Student: How does a minibinder grip a surface that mixes charged, greasy and aromatic side chains? That is the problem on this DUF3859 domain-containing protein from Spongiibacter.
The target is: MNKINAITSFSLYLTLLTGVVGTSHAQVGELNVVHKTGIVAGSRCAEVEFDDSYPAPRDECLSIEVAEETHQLKGELGANFGVEYALSGLEDRCYTLSHVLLHPDMITPKGEKRRYYQREQKIGACQGGGDRYADVYSWYIEEPWELVTGDWTFKVLLDGEELVSETITVE
The starting binder is: VEELLERARKHALRRLRSKESSSRSKRLLVFRLPDGRYFIVLFVKDGIMVRLRYEVVTEEEAEAYKEKYPKYVEEMEA

Tutor: It must make up for the water it displaces by matching shape and chemistry, and the starting binder has no reliably modelled pose. All structures and binding outcomes here are computational estimates, not measurements.

Student: Taking the starting binder as the reference, what does Arg51→Lys do?

Tutor: It is predicted to be helpful, and the mutant becomes the reference. A credible pose appears, with Lys51, on the binder's third strand, against target Val48 and Phe50. Lysine's slimmer tip may fit better, though there is no earlier pose for comparison.

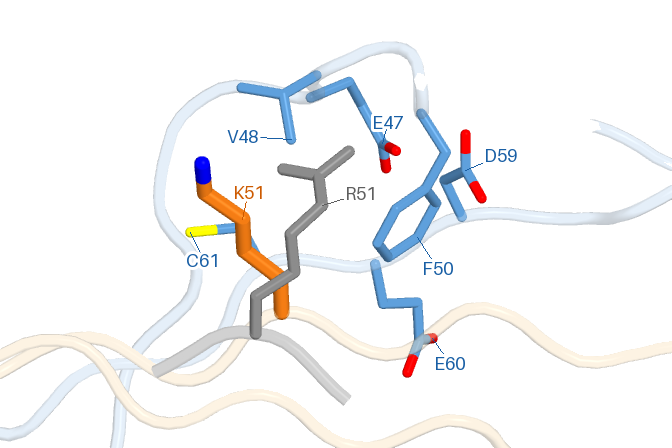
Arg51→Lys near target Val48 and Phe50, with the old side chain gray, the new one orange and target residues blue. Here and below, any dashes link polar atoms that lie close in one sampled model; the discussion ignores those that don't recur across predictions.

Student: What about Leu13→His/Met49→Val/Tyr54→Asp?

Tutor: That is expected to hurt badly, and the mutant has no dependable pose. In the reference, first-helix Leu13 only grazes the target. On the third strand, Met49 rests on target Cys45 and Cys61, while Tyr54 pairs backbones with target Arg58 and lies against Glu60. Shorter side chains could forfeit that packing, but no single change can be blamed.

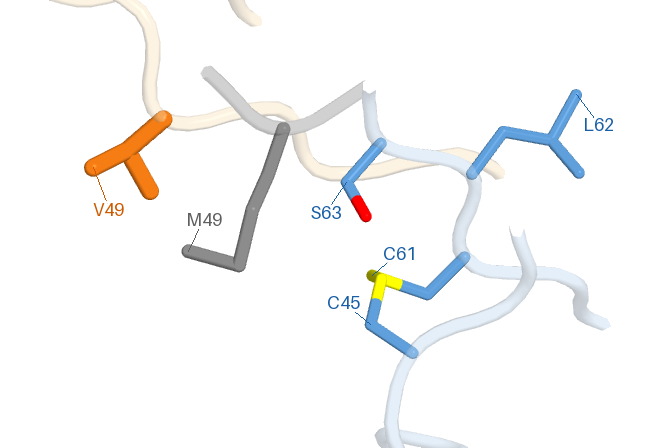
Met49→Val laid onto the earlier pose, near target Cys45 and Cys61.

Student: And Val50→Arg/Lys68→Phe?

Tutor: This pair is predicted to be very harmful, again leaving no trustworthy pose. Binder Val50 has a backbone hydrogen bond to target Leu62, and second-helix Lys68 a salt bridge to target Asp52. Putting a charge beside leucine or removing that bridge could each be costly.

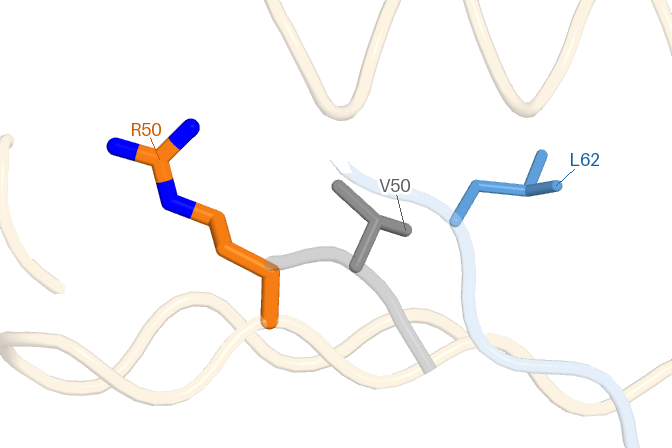
Val50→Arg laid onto the earlier pose, beside target Leu62.

Student: How does Arg17→Met/Ile48→Arg/Val50→Ile fare?

Tutor: It is expected to help, and all three changes enter the reference. In the binder's loop, Ile48 simply leans on target Asp135, whereas Arg48 also hydrogen-bonds to the target's Ile64 backbone and forms a salt bridge with Glu84. Ile50 keeps the backbone bond to target Leu62 and reaches Ile64. Helix position 17 trades target Tyr140 for Ile64 and Asn80. Better charge pairing and greasy contact are both plausible contributors.

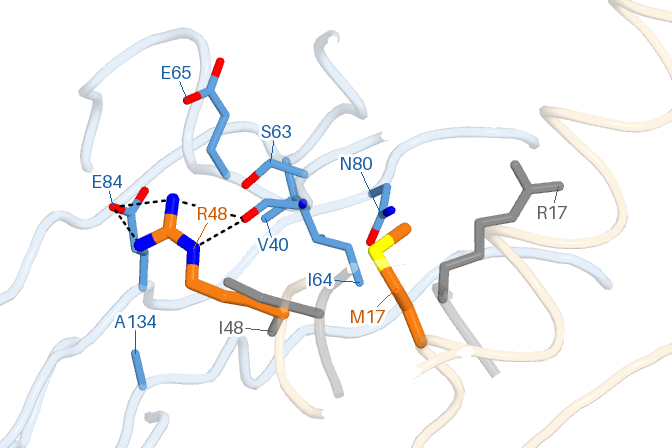
Ile48→Arg and Arg17→Met among target Ile64, Asn80, Glu84 and Ala134.

Student: What happens with Leu5→Met/Arg14→Met?

Tutor: The prediction is that they help, so both are kept. In the first helix, Leu5 hardly reaches target Glu60, while Met5 settles against target Phe50 and Arg58. Met14 stays on target Tyr140 but lacks arginine's hydrogen bond to it. Binder Lys19 also gains a salt bridge to target Glu142, so the benefit may partly lie elsewhere.

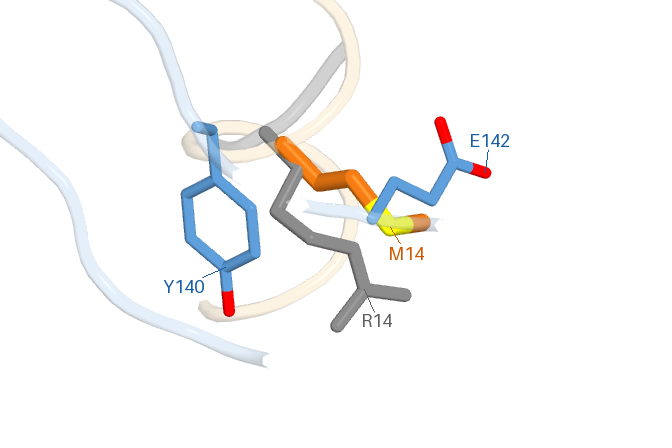
Arg14→Met near target Tyr140 and Glu142.

Student: And Met14→Arg/Ser21→Ala/Met49→Phe?

Tutor: Together they are predicted to be helpful, giving a new reference. The restored Arg14 swaps packing on target Tyr140 for a salt bridge with Glu142. Loop position 21, formerly just brushing target Arg119, now hydrogen-bonds to it through the backbone. Phe49 covers target Cys45 and Ser63, where methionine touches Cys61. Since position 14 improves in both directions alongside other changes, its own preference is unsettled.

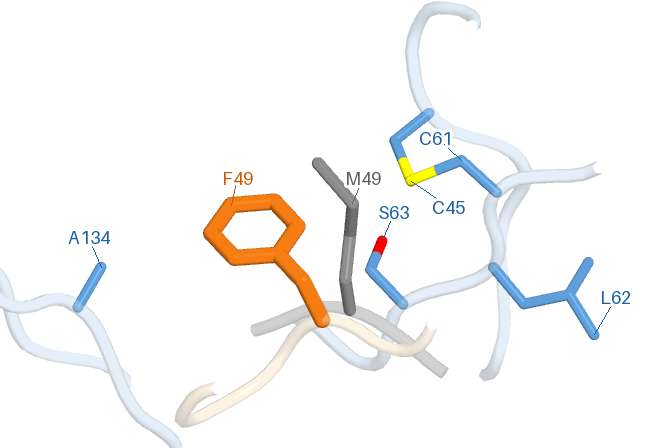
Met49→Phe near target Cys45, Cys61 and Ser63.

Student: What does Leu16→Val do alone?

Tutor: It is expected to hurt, so leucine stays. From the first helix, Leu16 nestles against target Ser63 and Ile64, but valine only skims Ile64. Both are greasy, which suggests that reach is what valine lacks.

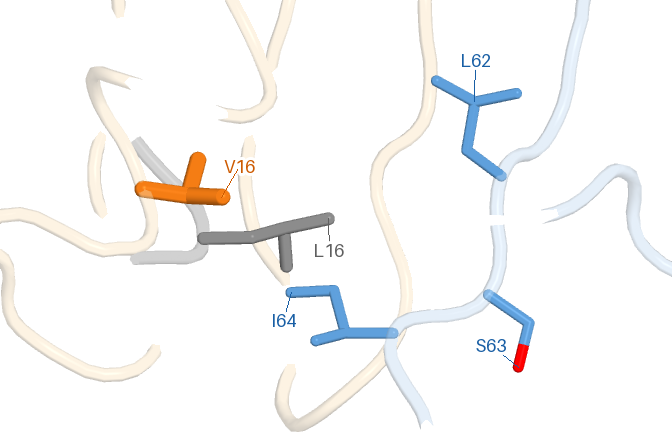
Leu16→Val facing target Leu62, Ser63 and Ile64.

Student: How about Met5→Tyr/Lys19→Trp?

Tutor: A strongly harmful result is predicted. Tyr5 touches target Arg58 just as methionine does. The binder's loop residue Lys19, however, lies along target Trp139, hydrogen-bonds to the Tyr140 backbone and pairs with Glu142 and Glu146. Tryptophan packs on target Tyr117 and Trp139 but makes none of those polar links. Losing the charge is the likelier cause, though it is not isolated.

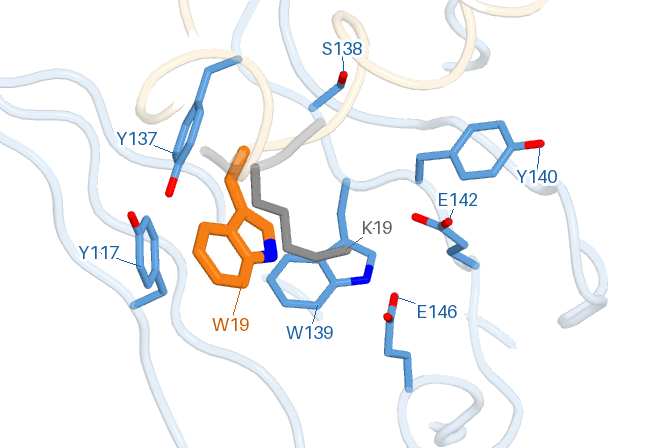
Lys19→Trp among target Tyr117, Trp139, Glu142 and Glu146.

Student: And Met17→Trp/Ser23→Gln/Leu52→Lys?

Tutor: These are expected to hurt a great deal. Binder Ser23 sits in a loop against target Gln121 and Tyr133, hydrogen-bonding to Gln121 and the Lys122 backbone; glutamine makes only glancing contact. Lys52 retains the strand's backbone bond to target Glu60 but loses leucine's packing on Leu62. Position 17 moves from target Asn80 and Tyr140 to Ile64. Crowding and lost greasy contact may both matter.

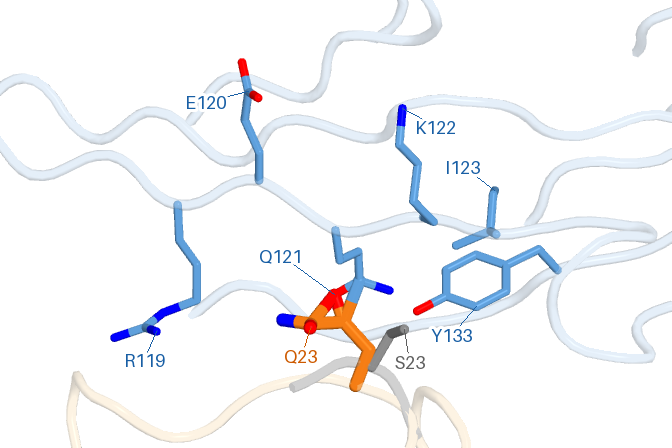
Ser23→Gln near target Gln121, Lys122 and Tyr133.

Student: What comes of Lys19→Arg/Arg48→Tyr?

Tutor: That mutant is predicted to be very harmful to binding. Arg19 keeps the salt bridge to target Glu146 and adds backbone hydrogen bonds, but loses Glu142. Tyr48 still pairs backbones with target Ile64, yet gives up the Glu84 salt bridge and hydrogen bonds to Ala134 and Asp135. Both positions shed a charge pair, so either could be responsible.

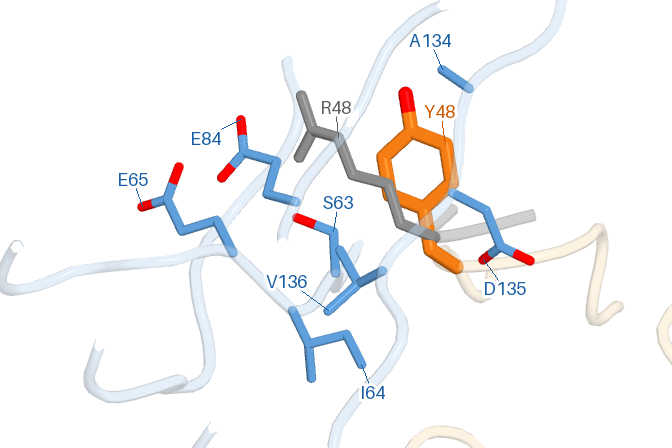
Arg48→Tyr near target Ile64, Glu84 and Asp135.

Student: What about Arg48→Leu by itself?

Tutor: It is predicted to be harmful. Leucine preserves the backbone pairing with target Ile64 and the packing on Ala134 and Asp135, but loses the Glu84 salt bridge and arginine's other hydrogen bonds. This single change suggests that the acidic patch favors a long, positive side chain.

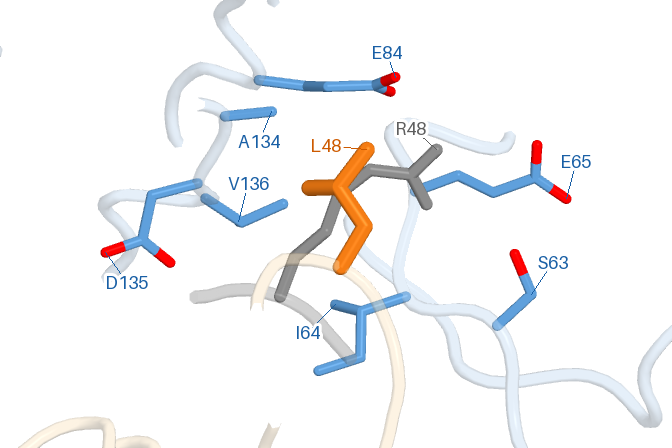
Arg48→Leu near target Glu84, Ala134 and Asp135.

Student: And Arg48→Ile?

Tutor: Returning to the starting residue is expected to hurt severely. Isoleucine keeps and loses the same contacts as leucine, again leaving target Glu84 without this partner. Its branching close to the backbone might suit the loop less well, but the local contacts do not explain the larger penalty.

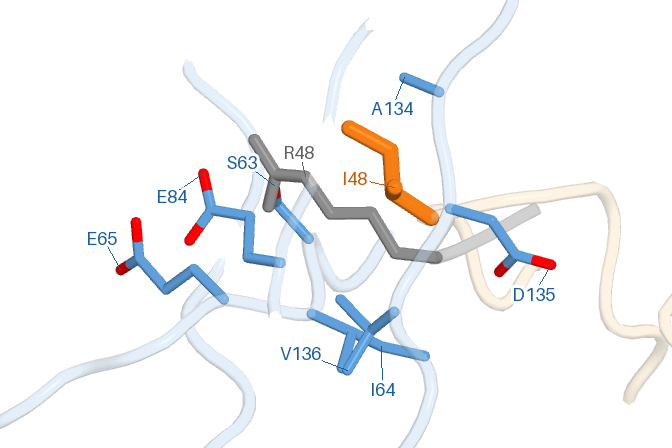
Arg48→Ile beside target Ile64, Glu84 and Asp135.

Student: What does Ala12→Leu do?

Tutor: It is predicted to be highly harmful. Ala12, in the first helix, lightly touches target Leu62, and leucine finds no lasting target contact. Binder Leu16 also loses target Ser63, and binder Glu20 its hydrogen bond to target Arg119. The extra bulk may displace the helix, although that is an inference.

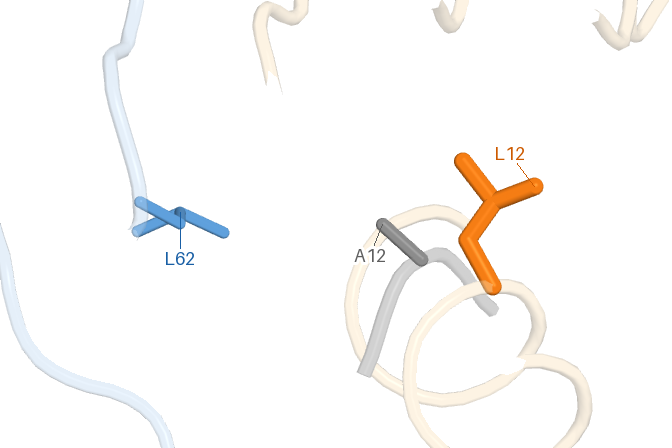
Ala12→Leu near target Leu62.

Student: How does Met5→Leu/Leu16→Met/Arg53→Ala turn out?

Tutor: Expect it to hurt considerably. Leu5 loses methionine's packing on target Arg58, and Met16 scarcely touches target Ile64, where leucine fits closely. On the third strand, Arg53 has a salt bridge to target Asp59 and contacts with Phe50 and Ala56; alanine meets only the target's Tyr54. Three footholds weaken at once, and their shares cannot be separated.

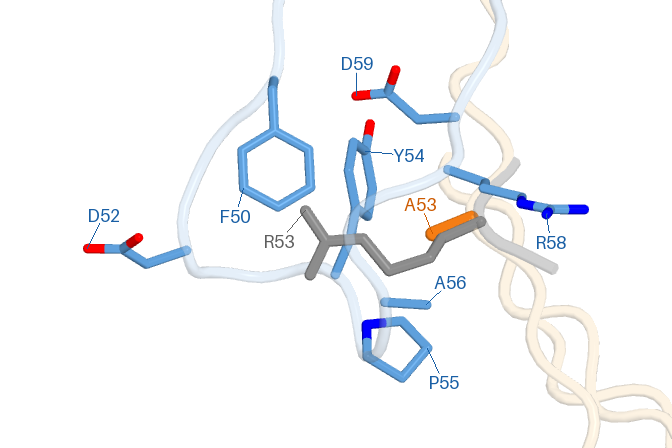
Arg53→Ala near target Phe50, Tyr54 and Asp59.

Student: And Ser23→Ala?

Tutor: This change is predicted to be helpful and joins the reference. Alanine keeps the backbone hydrogen bond to target Gln121 and the packing on Gln121 and Tyr133, while dropping serine's bond to the Lys122 backbone. Perhaps the hydroxyl costs more to strip of water than its bond repays. A snug spot would also fit glutamine's poor contact here.

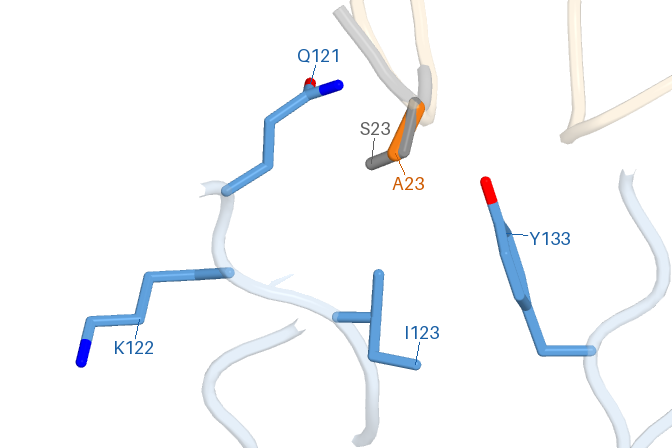
Ser23→Ala beside target Gln121, Lys122 and Tyr133.

Student: What about Glu2→Lys/Glu55→Gln?

Tutor: The pair is expected to hurt greatly. Glu2, at the start of the binder's first helix, forms a salt bridge with target Arg58, whereas lysine barely reaches target Asp52. On the third strand, Gln55 sits closer against target Pro57 than glutamate does. The charge reversal looks the more probable cause, without being tested alone.

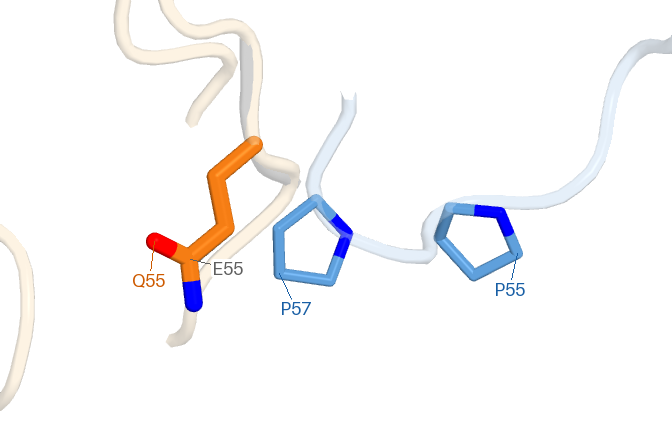
Glu55→Gln near target Pro55 and Pro57, with the old binder laid onto the new pose.

Student: And Arg9→Ala?

Tutor: That is predicted to be very harmful. From the first helix, Arg9 lies across target Glu60 and Leu62 and forms a salt bridge with Glu60, despite the like charge of target Arg44 nearby. Alanine just brushes Leu62, and binder Ile50 loses its packing there too. Arginine's contacts apparently outweigh any repulsion.

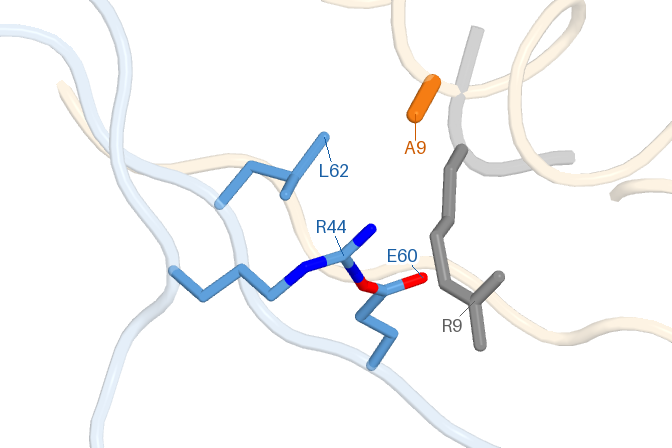
Arg9→Ala facing target Arg44, Glu60 and Leu62.

Student: What does Glu20→Asp/Pro34→Lys/Glu55→Gln do?

Tutor: It is expected to hurt substantially. Binder Glu20, in a loop, has a backbone hydrogen bond to target Arg119; aspartate loses it and only grazes Tyr117. Loop position 34 has no stable target contact with either residue, so any effect there would be indirect. Gln55 again meets target Pro57. It appears in two poor mutants, but never alone, so its role stays uncertain.

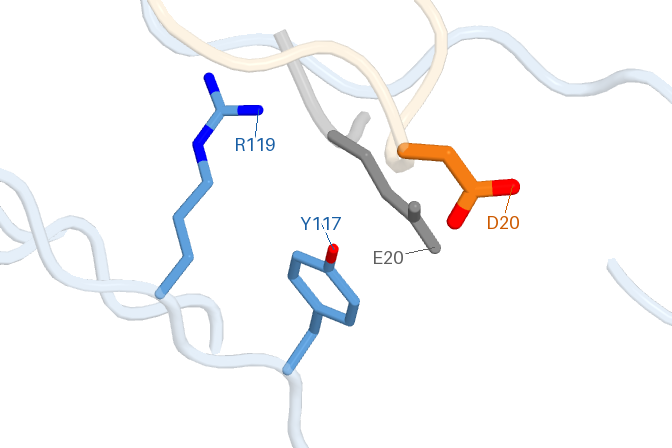
Glu20→Asp near target Tyr117 and Arg119.

Student: Which design comes out best overall?

Tutor: The reference that includes Ser23→Ala, with a confidently modelled interface and far better predicted binding than the start. It carries Leu5→Met/Arg17→Met/Ser21→Ala/Ser23→Ala/Ile48→Arg/Met49→Phe/Val50→Ile/Arg51→Lys.
Its sequence is: VEELMERARKHALRRLMSKEASARSKRLLVFRLPDGRYFIVLFVKDGRFIKLRYEVVTEEEAEAYKEKYPKYVEEMEA

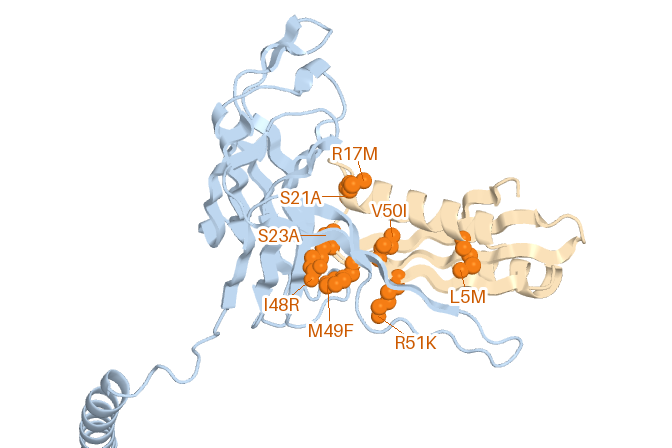
The final complex, with the target pale blue, the binder pale orange and side chains that differ from the start as orange spheres.

Student: So what does this target want from a binder?

Tutor: The predictions favor pairing with its strand, through backbone bonds from binder positions 48, 50, 52 and 54 to target Ile64, Leu62, Glu60 and Arg58. Greasy side chains cover that stretch: binder Ile50 and Leu52 on target Leu62, Phe49 on Cys45 and Ser63, and Leu16 on Ser63 and Ile64. Binder Met5 and Tyr54 flank target Arg58.

Around these, they favor complementary charges. Single changes support binder Arg48 at target Glu84 and binder Arg9 at target Glu60. Combined changes point less firmly to binder Lys19 at target Glu142 and Glu146, binder Arg53 at target Asp59, and binder Glu2 at target Arg58. Alanine is favored at binder positions 12 and 23, and lysine over arginine at 51.

The predictions argue against adding bulk at those alanines, shortening Leu16, or trading the paired charges for greasy or aromatic side chains.